# A minibinder for molybdenum cofactor biosynthesis protein E

The target is molybdenum cofactor biosynthesis protein E from Lactobacillaceae. Its binding site spans helices, strands and loops, with aromatic and other nonpolar side chains lying among lysines and glutamates.

Target sequence: MSLIKITDQPINTDELTKSLIHPEFGGVDIFIGNIRKFTDEIETEKIEYTTYKKMAEKEMQKLADKVLAKGMDVVMVHRVGELKLADVAVFIGVAAPHRAEAFENCQFLIDQLKETVPIWKKEYDKDKIRWGGLGE

Starting binder, 64 residues: MERRYTLVVRRKGEKKPLKRSGKTFSIPPDDLEAKREIIATFEKFAESVGFDMDKLTVTLEEVN

This is the structural model for those sequences.
């Protein structure tokens, strides 16, 4: 089973974690990405995420389908809009028969999400605004 | 069938890309609405972070 969602609401990590517990699976691995105060020496105040929801969920489902085909459960939820320090931006969870598959596939999902899902971020730092990847 | 695309930013009148979005995603080649929407979404984002969209173009290019 998979739960794939782009949301503008706070991510309920407790609820999502519970949804991954089943008798068939002995290992669950979870990645939580949250807004941190410092990137190196740059102090971040908030981040705004932007996406085209329909396409982002489609790309996320394609990634999840690769893991589902191996007989595992997947949760992938990304929050968009304006997030403050310590807000959860992304939750990725994999439930697998054994821990090795859970670790490997959770890593795969977060790495591929960063490469293929069209979610962009605008970082509001204390003295400036920046974004990842593109400059003038 | 779907094909893989990335977004490419150029200065108007220049052949050489200025930047690429760094992301690839699938779109049916005949889904013109999806193509327009992802470009428009990225253009709004780029303008919001300080790009002068009067001087830039954003296109989808197929990745092989």
């Amino acid at each position: 089973m998979s739960l794939i969602k782009i949301t503008d609401q706070p991510i309920n990590t407790d609820e999502l974690t519970k949804s991954l517990i089943h008798p068939e699976f002995g290992g669950v691995d979870i990645f939580i990405g949250n807004i941190r105060k410092f990137t190196d020496e740059i102090e971040t105040e908030k981040i705004e995420y932007t996406t085209y929801k329909k396409m982002a969920e489609k790309e996320m489902q394609k990634l999840a389908d690769k893991v589902l085909a191996k007989g595992m459960d997947v949760v992938m939820v990304h929050r968009v809009g304006e997030l403050k320090l310590a807000d959860v931006a992304v939750f990725i969870g994999v439930a697998a028969p054994h821990r090795a598959e859970a670790f490997e596939n959770c890593q795969f999902l977060i790495d591929q999400l960063k490469e293929t899902v069209p979610i962009w971020k605008k970082e509001y730092d204390k003295d400036k605004i920046r974004w990842g990847g593109l400059g003038e | 069938m779907e094909r893989r695309y990335t977004l490419v930013v150029r200065r108007k009148g220049e052949k050489k890309p200025l930047k690429r979005s760094g992301k690839t995603f699938s779109i049916p080649p005949d889904d013109l609405e999806a193509k327009r929407e992802i470009i428009a979404t990225f253009e709004k984002f780029a303008e919001s972070v300080g790009f002068d969209m009067d001087k830039l173009t954003v296109t989808l290019e197929e990745v092989n």

All structures and binding outcomes here are computed predictions, untested by experiment. Each step makes substitutions in the baseline, the best binder up to that point.

## The loop at position 23 and the surrounding face

In step 1, when K to E at position 23 is introduced, predicted binding improves greatly. The lysine in this binder loop hydrogen-bonds to the backbone of target K114, V117 and I119. The glutamate instead lies against target T116, V117 and P118 and hydrogen-bonds to W120. A carboxylate can accept a hydrogen bond from tryptophan, which lysine's side chain cannot, and this may contribute to the gain. E23 enters the baseline.

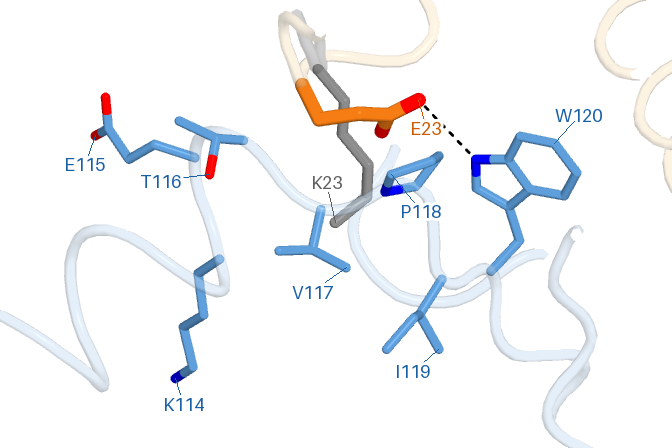
K to E at position 23, with the old side chain gray, the new one orange and target residues K114 through W120 blue. Here and below, any dashes link polar atoms that lie close in one sampled model; the discussion ignores those that don't recur across predictions.

Step 2 assesses E to R at position 23 with F to Y at position 42, and the binder is predicted to fall far below the baseline. Binder E23 and the helix residue F42 both meet target W120 beforehand, and F42 also touches W131. The variant cannot be placed reliably, so no new contacts explain the loss.

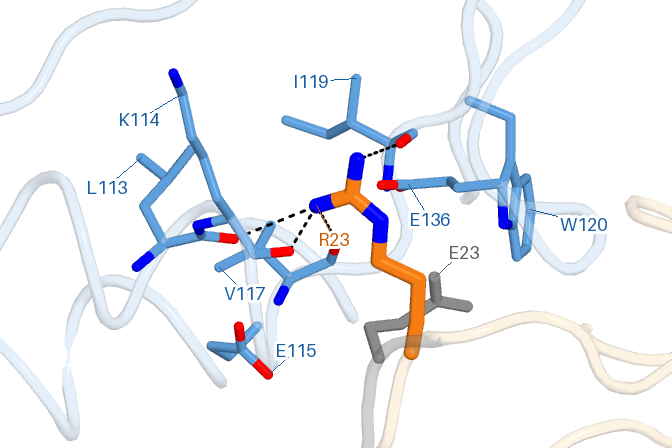
E to R at position 23, with target K114, E115, V117 and W120.

Step 3, F to L at position 25, is likely a setback. From the binder's third strand, phenylalanine covers target M55, E59 and P118. Leucine no longer reaches E59, suggesting that this patch favors the broader ring.

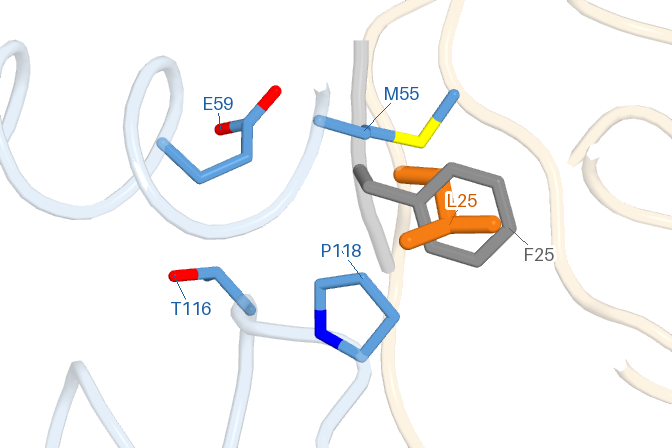
F to L at position 25, with target M55, E59 and P118.

With E to D at position 23 and F to M at position 45 in step 4, affinity will probably decrease. The shorter aspartate keeps the hydrogen bond to target W120 but loses T116 and V117. In the binder helix, methionine gives up the ring's contact with target T50. Either loss could matter, despite new contacts with target W131 elsewhere.

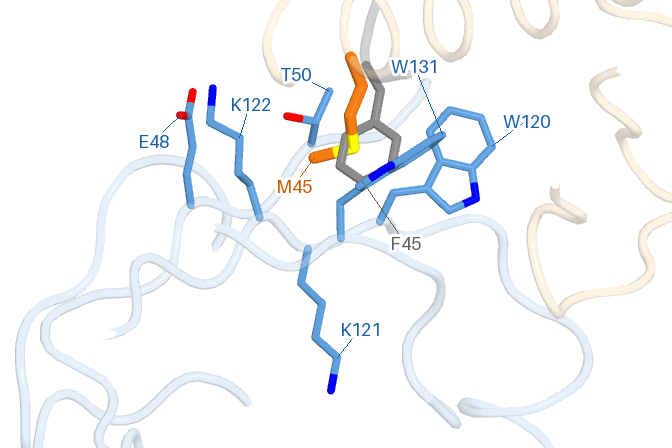
F to M at position 45, with target T50, W120, K122 and W131.

After step 5, E to K at position 23 and A to E at position 34, predicted binding is reduced. Binder A34 only grazes target Y52 and M55, whereas glutamate rests on both and forms salt bridges with K54 and K58. The restored lysine, however, forfeits the hydrogen bond to target W120, and undoing step 1 probably outweighs any gain.

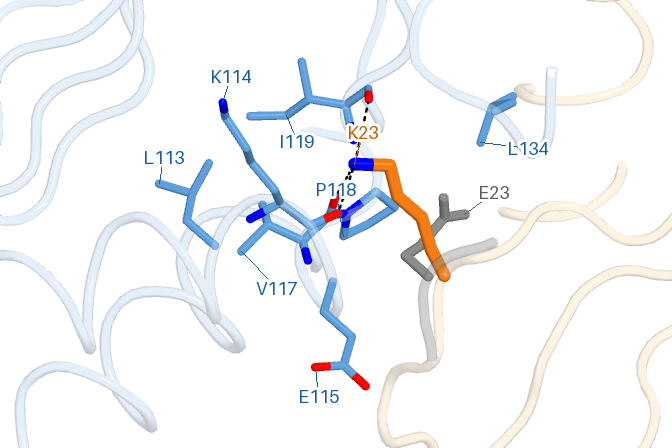
E to K at position 23, with target K114, V117 and P118.

The step 6 binder, bearing L to Y at position 7 and E to I at position 23, is expected to hold the target far less well than the baseline. Both original residues contact target W120, L7 from the first strand. Isoleucine cannot reproduce glutamate's hydrogen bond, but without a trustworthy model of the complex the cause remains open.

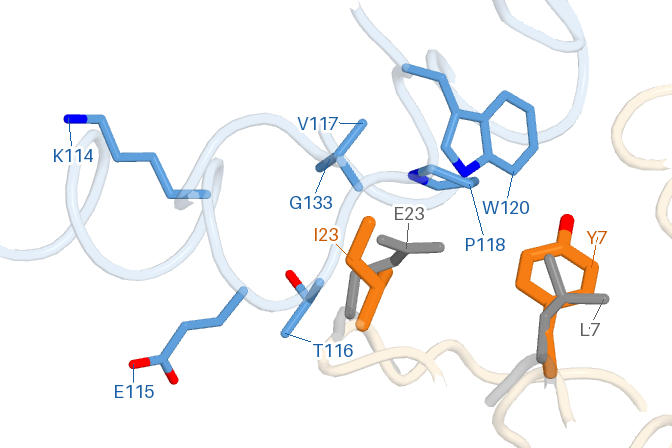
L to Y at position 7 and E to I at position 23, with target T116, P118 and W120.

In step 7, when F to I at position 25 and E to L at position 37 are introduced, modelled binding weakens. Isoleucine retains target P118 but loses M55 and E59, while either residue at helix position 37 touches target Y52. As in step 3, reduced coverage from position 25 is the likelier cause.

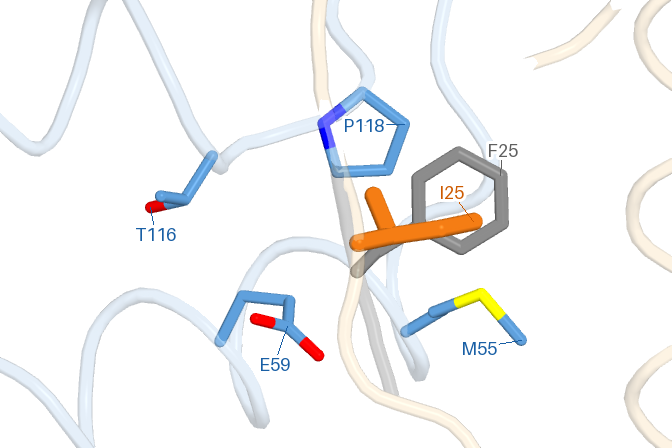
F to I at position 25, with target M55, E59 and P118.

Step 8 assesses E to K at position 23 with T to N at position 24, and the binder is predicted to underperform the baseline. Position 24 bonds to target E115 backbone to backbone, a link that survives the new side chain. Lysine again loses target T116 and W120, which plausibly explains the decline.

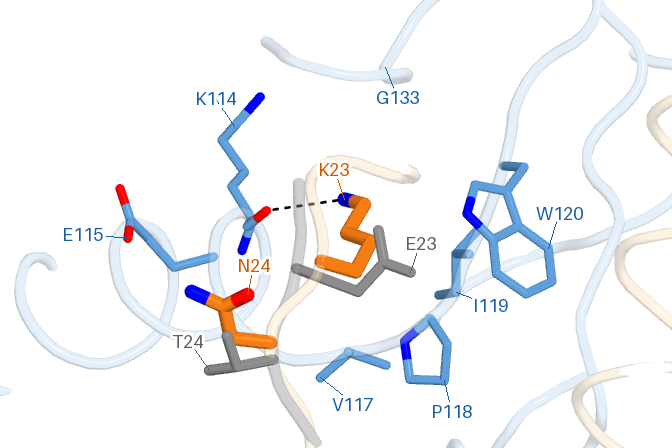
E to K at position 23 and T to N at position 24, with target K114, E115 and W120.

## The binder helix and the target's aromatic residues

Step 9, L to F at position 7 with F to Q at position 45, is likely a major setback. Binder L7 touches target W120, and F45 spans target T50, W120, K121, K122 and W131. A polar amide may replace that ring poorly, but the variant has no dependable bound arrangement, and the two effects cannot be separated.

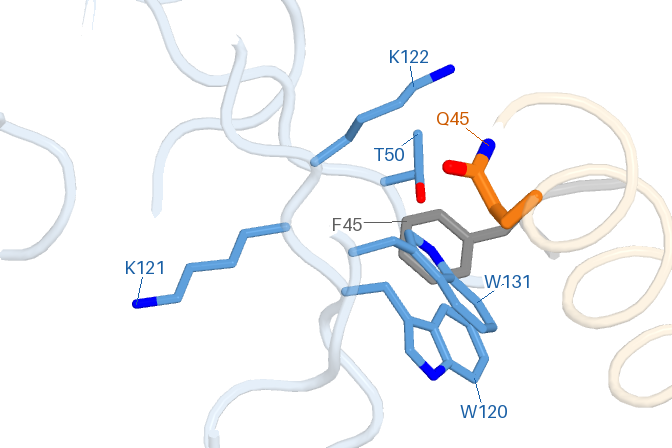
F to Q at position 45, with target T50, W120, K122 and W131.

With K to R at position 19 and T to I at position 41 in step 10, affinity will probably increase. On the second strand, lysine scarcely reaches target L134 and E136, whereas arginine lies against W131 and E136. In the helix, isoleucine keeps threonine's contact with target W120 and adds Y52. Both a flat guanidinium group and a nonpolar branch suit aromatic neighbors, so either may help. Both substitutions join the baseline.

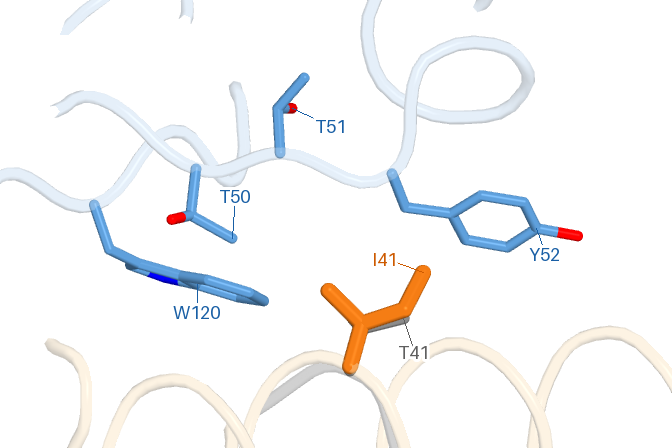
T to I at position 41, with target Y52 and W120.

After step 11, V to I at position 9 and A to E at position 34, predicted binding is improved. Position 9, on the first strand, goes from no lasting contact to brushing target W131. Glutamate turns alanine's faint touch on target Y52 and M55 into packing, hydrogen-bonds to Y52 and pairs with the positive charge of K54. These contacts point to binder E34, although its effect is not isolated. Both substitutions are carried forward.

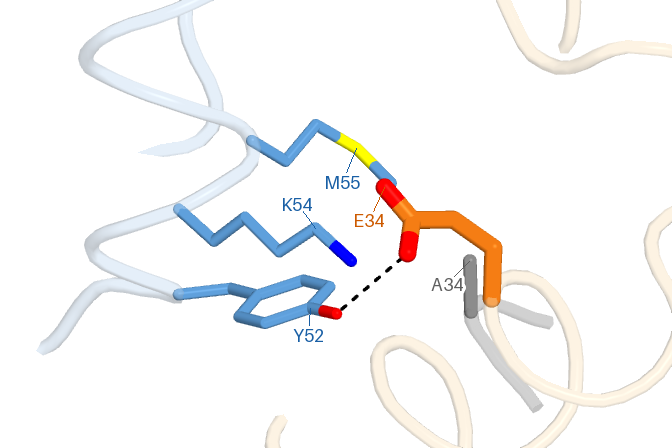
A to E at position 34, with target Y52, K54 and M55.

The step 12 binder, bearing I to Y at position 38, is expected to bind far more weakly than the baseline. Isoleucine reaches from the helix to target Y52, M55, P118 and W120. Tyrosine loses W120, and binder F25 and I27 both lose target M55. The bulkier ring appears to disturb the packing around it.

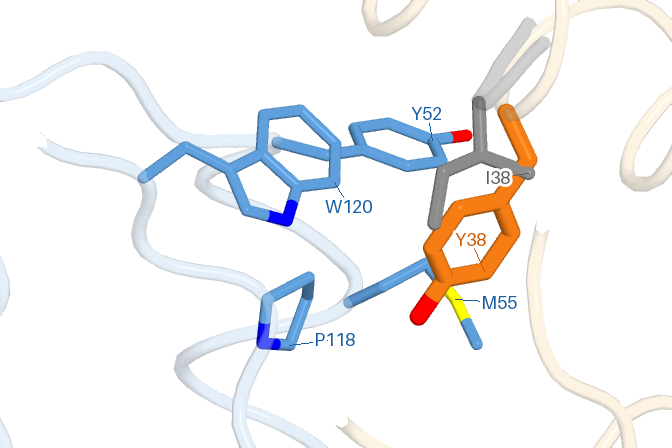
I to Y at position 38, with target Y52, M55, P118 and W120.

In step 13, when T to N at position 24 and I to Y at position 38 are introduced, computed binding weakens sharply. Binder N24 preserves the backbone bond to target E115, but the same contacts with target W120 and M55 disappear, again implicating tyrosine.

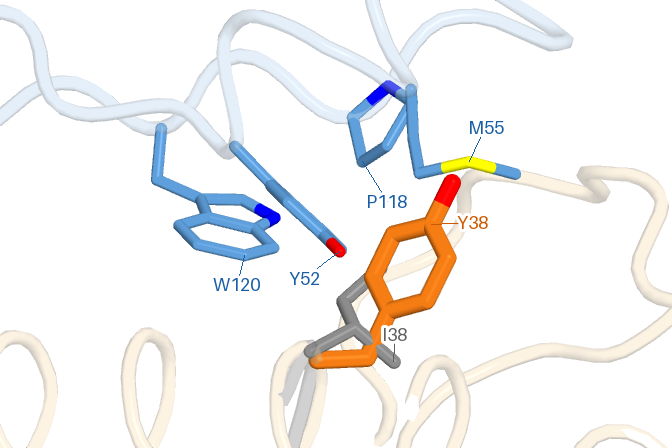
I to Y at position 38 in step 13, beside target Y52, M55, P118 and W120.

Step 14 assesses L to V at position 18 with I to Y at position 38, and the binder is predicted to trail the baseline by a wide margin. Neither residue at strand position 18 makes sustained target contact, and the packing losses seen with tyrosine alone recur.

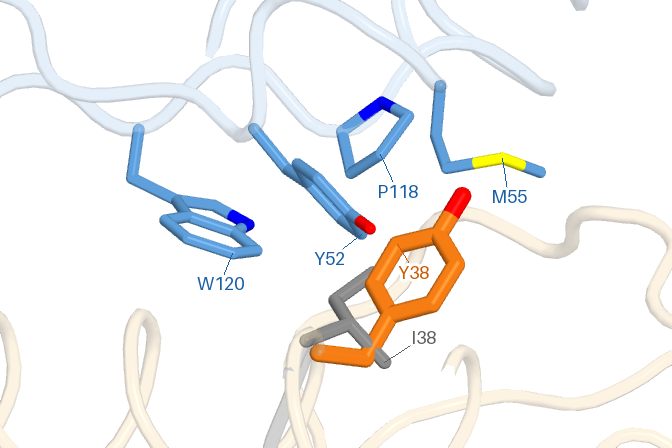
I to Y at position 38 in step 14, among target Y52, M55, P118 and W120.

Step 15, L to F at position 7 with I to M at position 41, is likely a large setback. Both positions still touch target W120, and position 41 retains Y52. Elsewhere, binder E23 loses target T116 and V117, and the hydrogen bond to target Y52 passes from binder E34 to E37. The new shapes may shift the binder's seating, though their own contacts do not explain the drop.

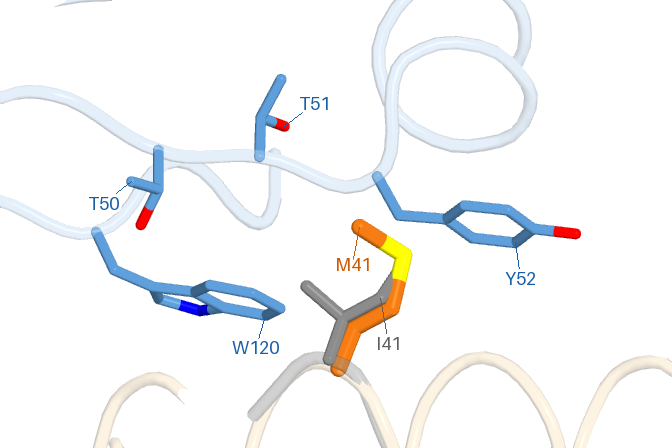
I to M at position 41, with target Y52 and W120.

## The polar edges of the interface

With E to R at position 2 and E to Q at position 23 in step 16, affinity will probably decrease. Arginine replaces salt bridges to target K58 and K62 with a positive charge near K62. Glutamine keeps glutamate's partners and adds target E115 and I119, while binder E34 loses its polar links to target Y52 and K54. Charge reversal at position 2 is a plausible cause, though neutralizing position 23 may contribute.

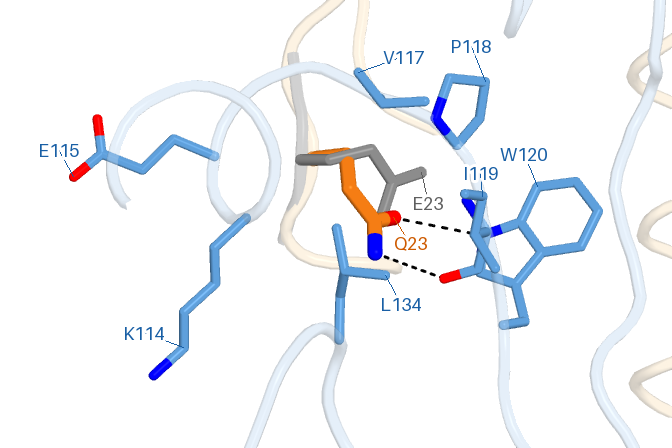
E to Q at position 23, with target E115, P118, I119 and W120.

After step 17, S to Y at position 48, predicted binding is essentially unchanged. Tyrosine keeps this helix position's contacts with target K122 and adds hydrogen bonds to target E48 and Y124. Binder F45 loses target K122 and binder S21 loses target W131, perhaps offsetting the gains. The baseline keeps serine.

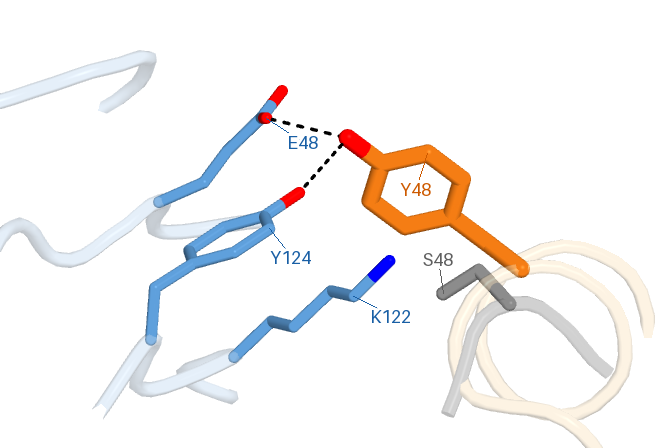
S to Y at binder position 48, with target E48, K122 and Y124.

## The interface as a whole

The best design carries I9, R19, E23, E34 and I41, and is predicted to bind far better than the starting binder.

Final sequence: MERRYTLVIRRKGEKKPLRRSGETFSIPPDDLEEKREIIAIFEKFAESVGFDMDKLTVTLEEVN

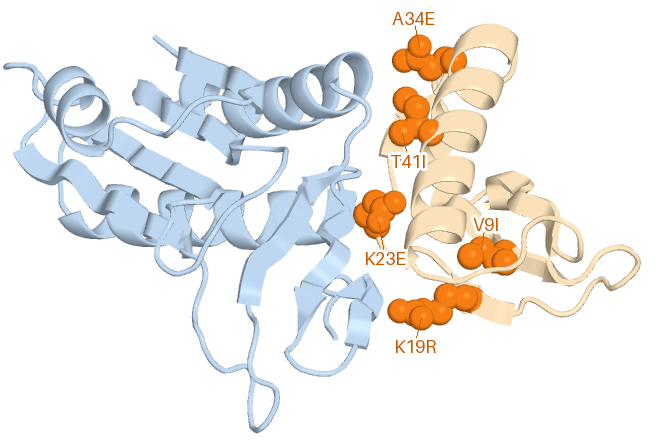
The final complex, with the target pale blue, the binder pale orange and side chains that differ from the start as orange spheres.

The predictions favor a closely fitted nonpolar face over target Y52, M55, P118, W120 and W131. The binder supplies it with aliphatic side chains at positions 7, 38 and 41 and phenylalanines at 25, 42 and 45. The evidence is most direct for F25 and I38, since the others change only in pairs.

Around that face, the clearest preference is for glutamate at position 23, reaching target T116 through P118 and hydrogen-bonding to W120. With less certainty, the predictions favor glutamates at positions 2 and 34 opposite the target's lysines, and arginine at 19 beside target W131 and E136. They disfavor tyrosine at 38, smaller aliphatic residues at 25, and positive charge at 23 and probably at 2.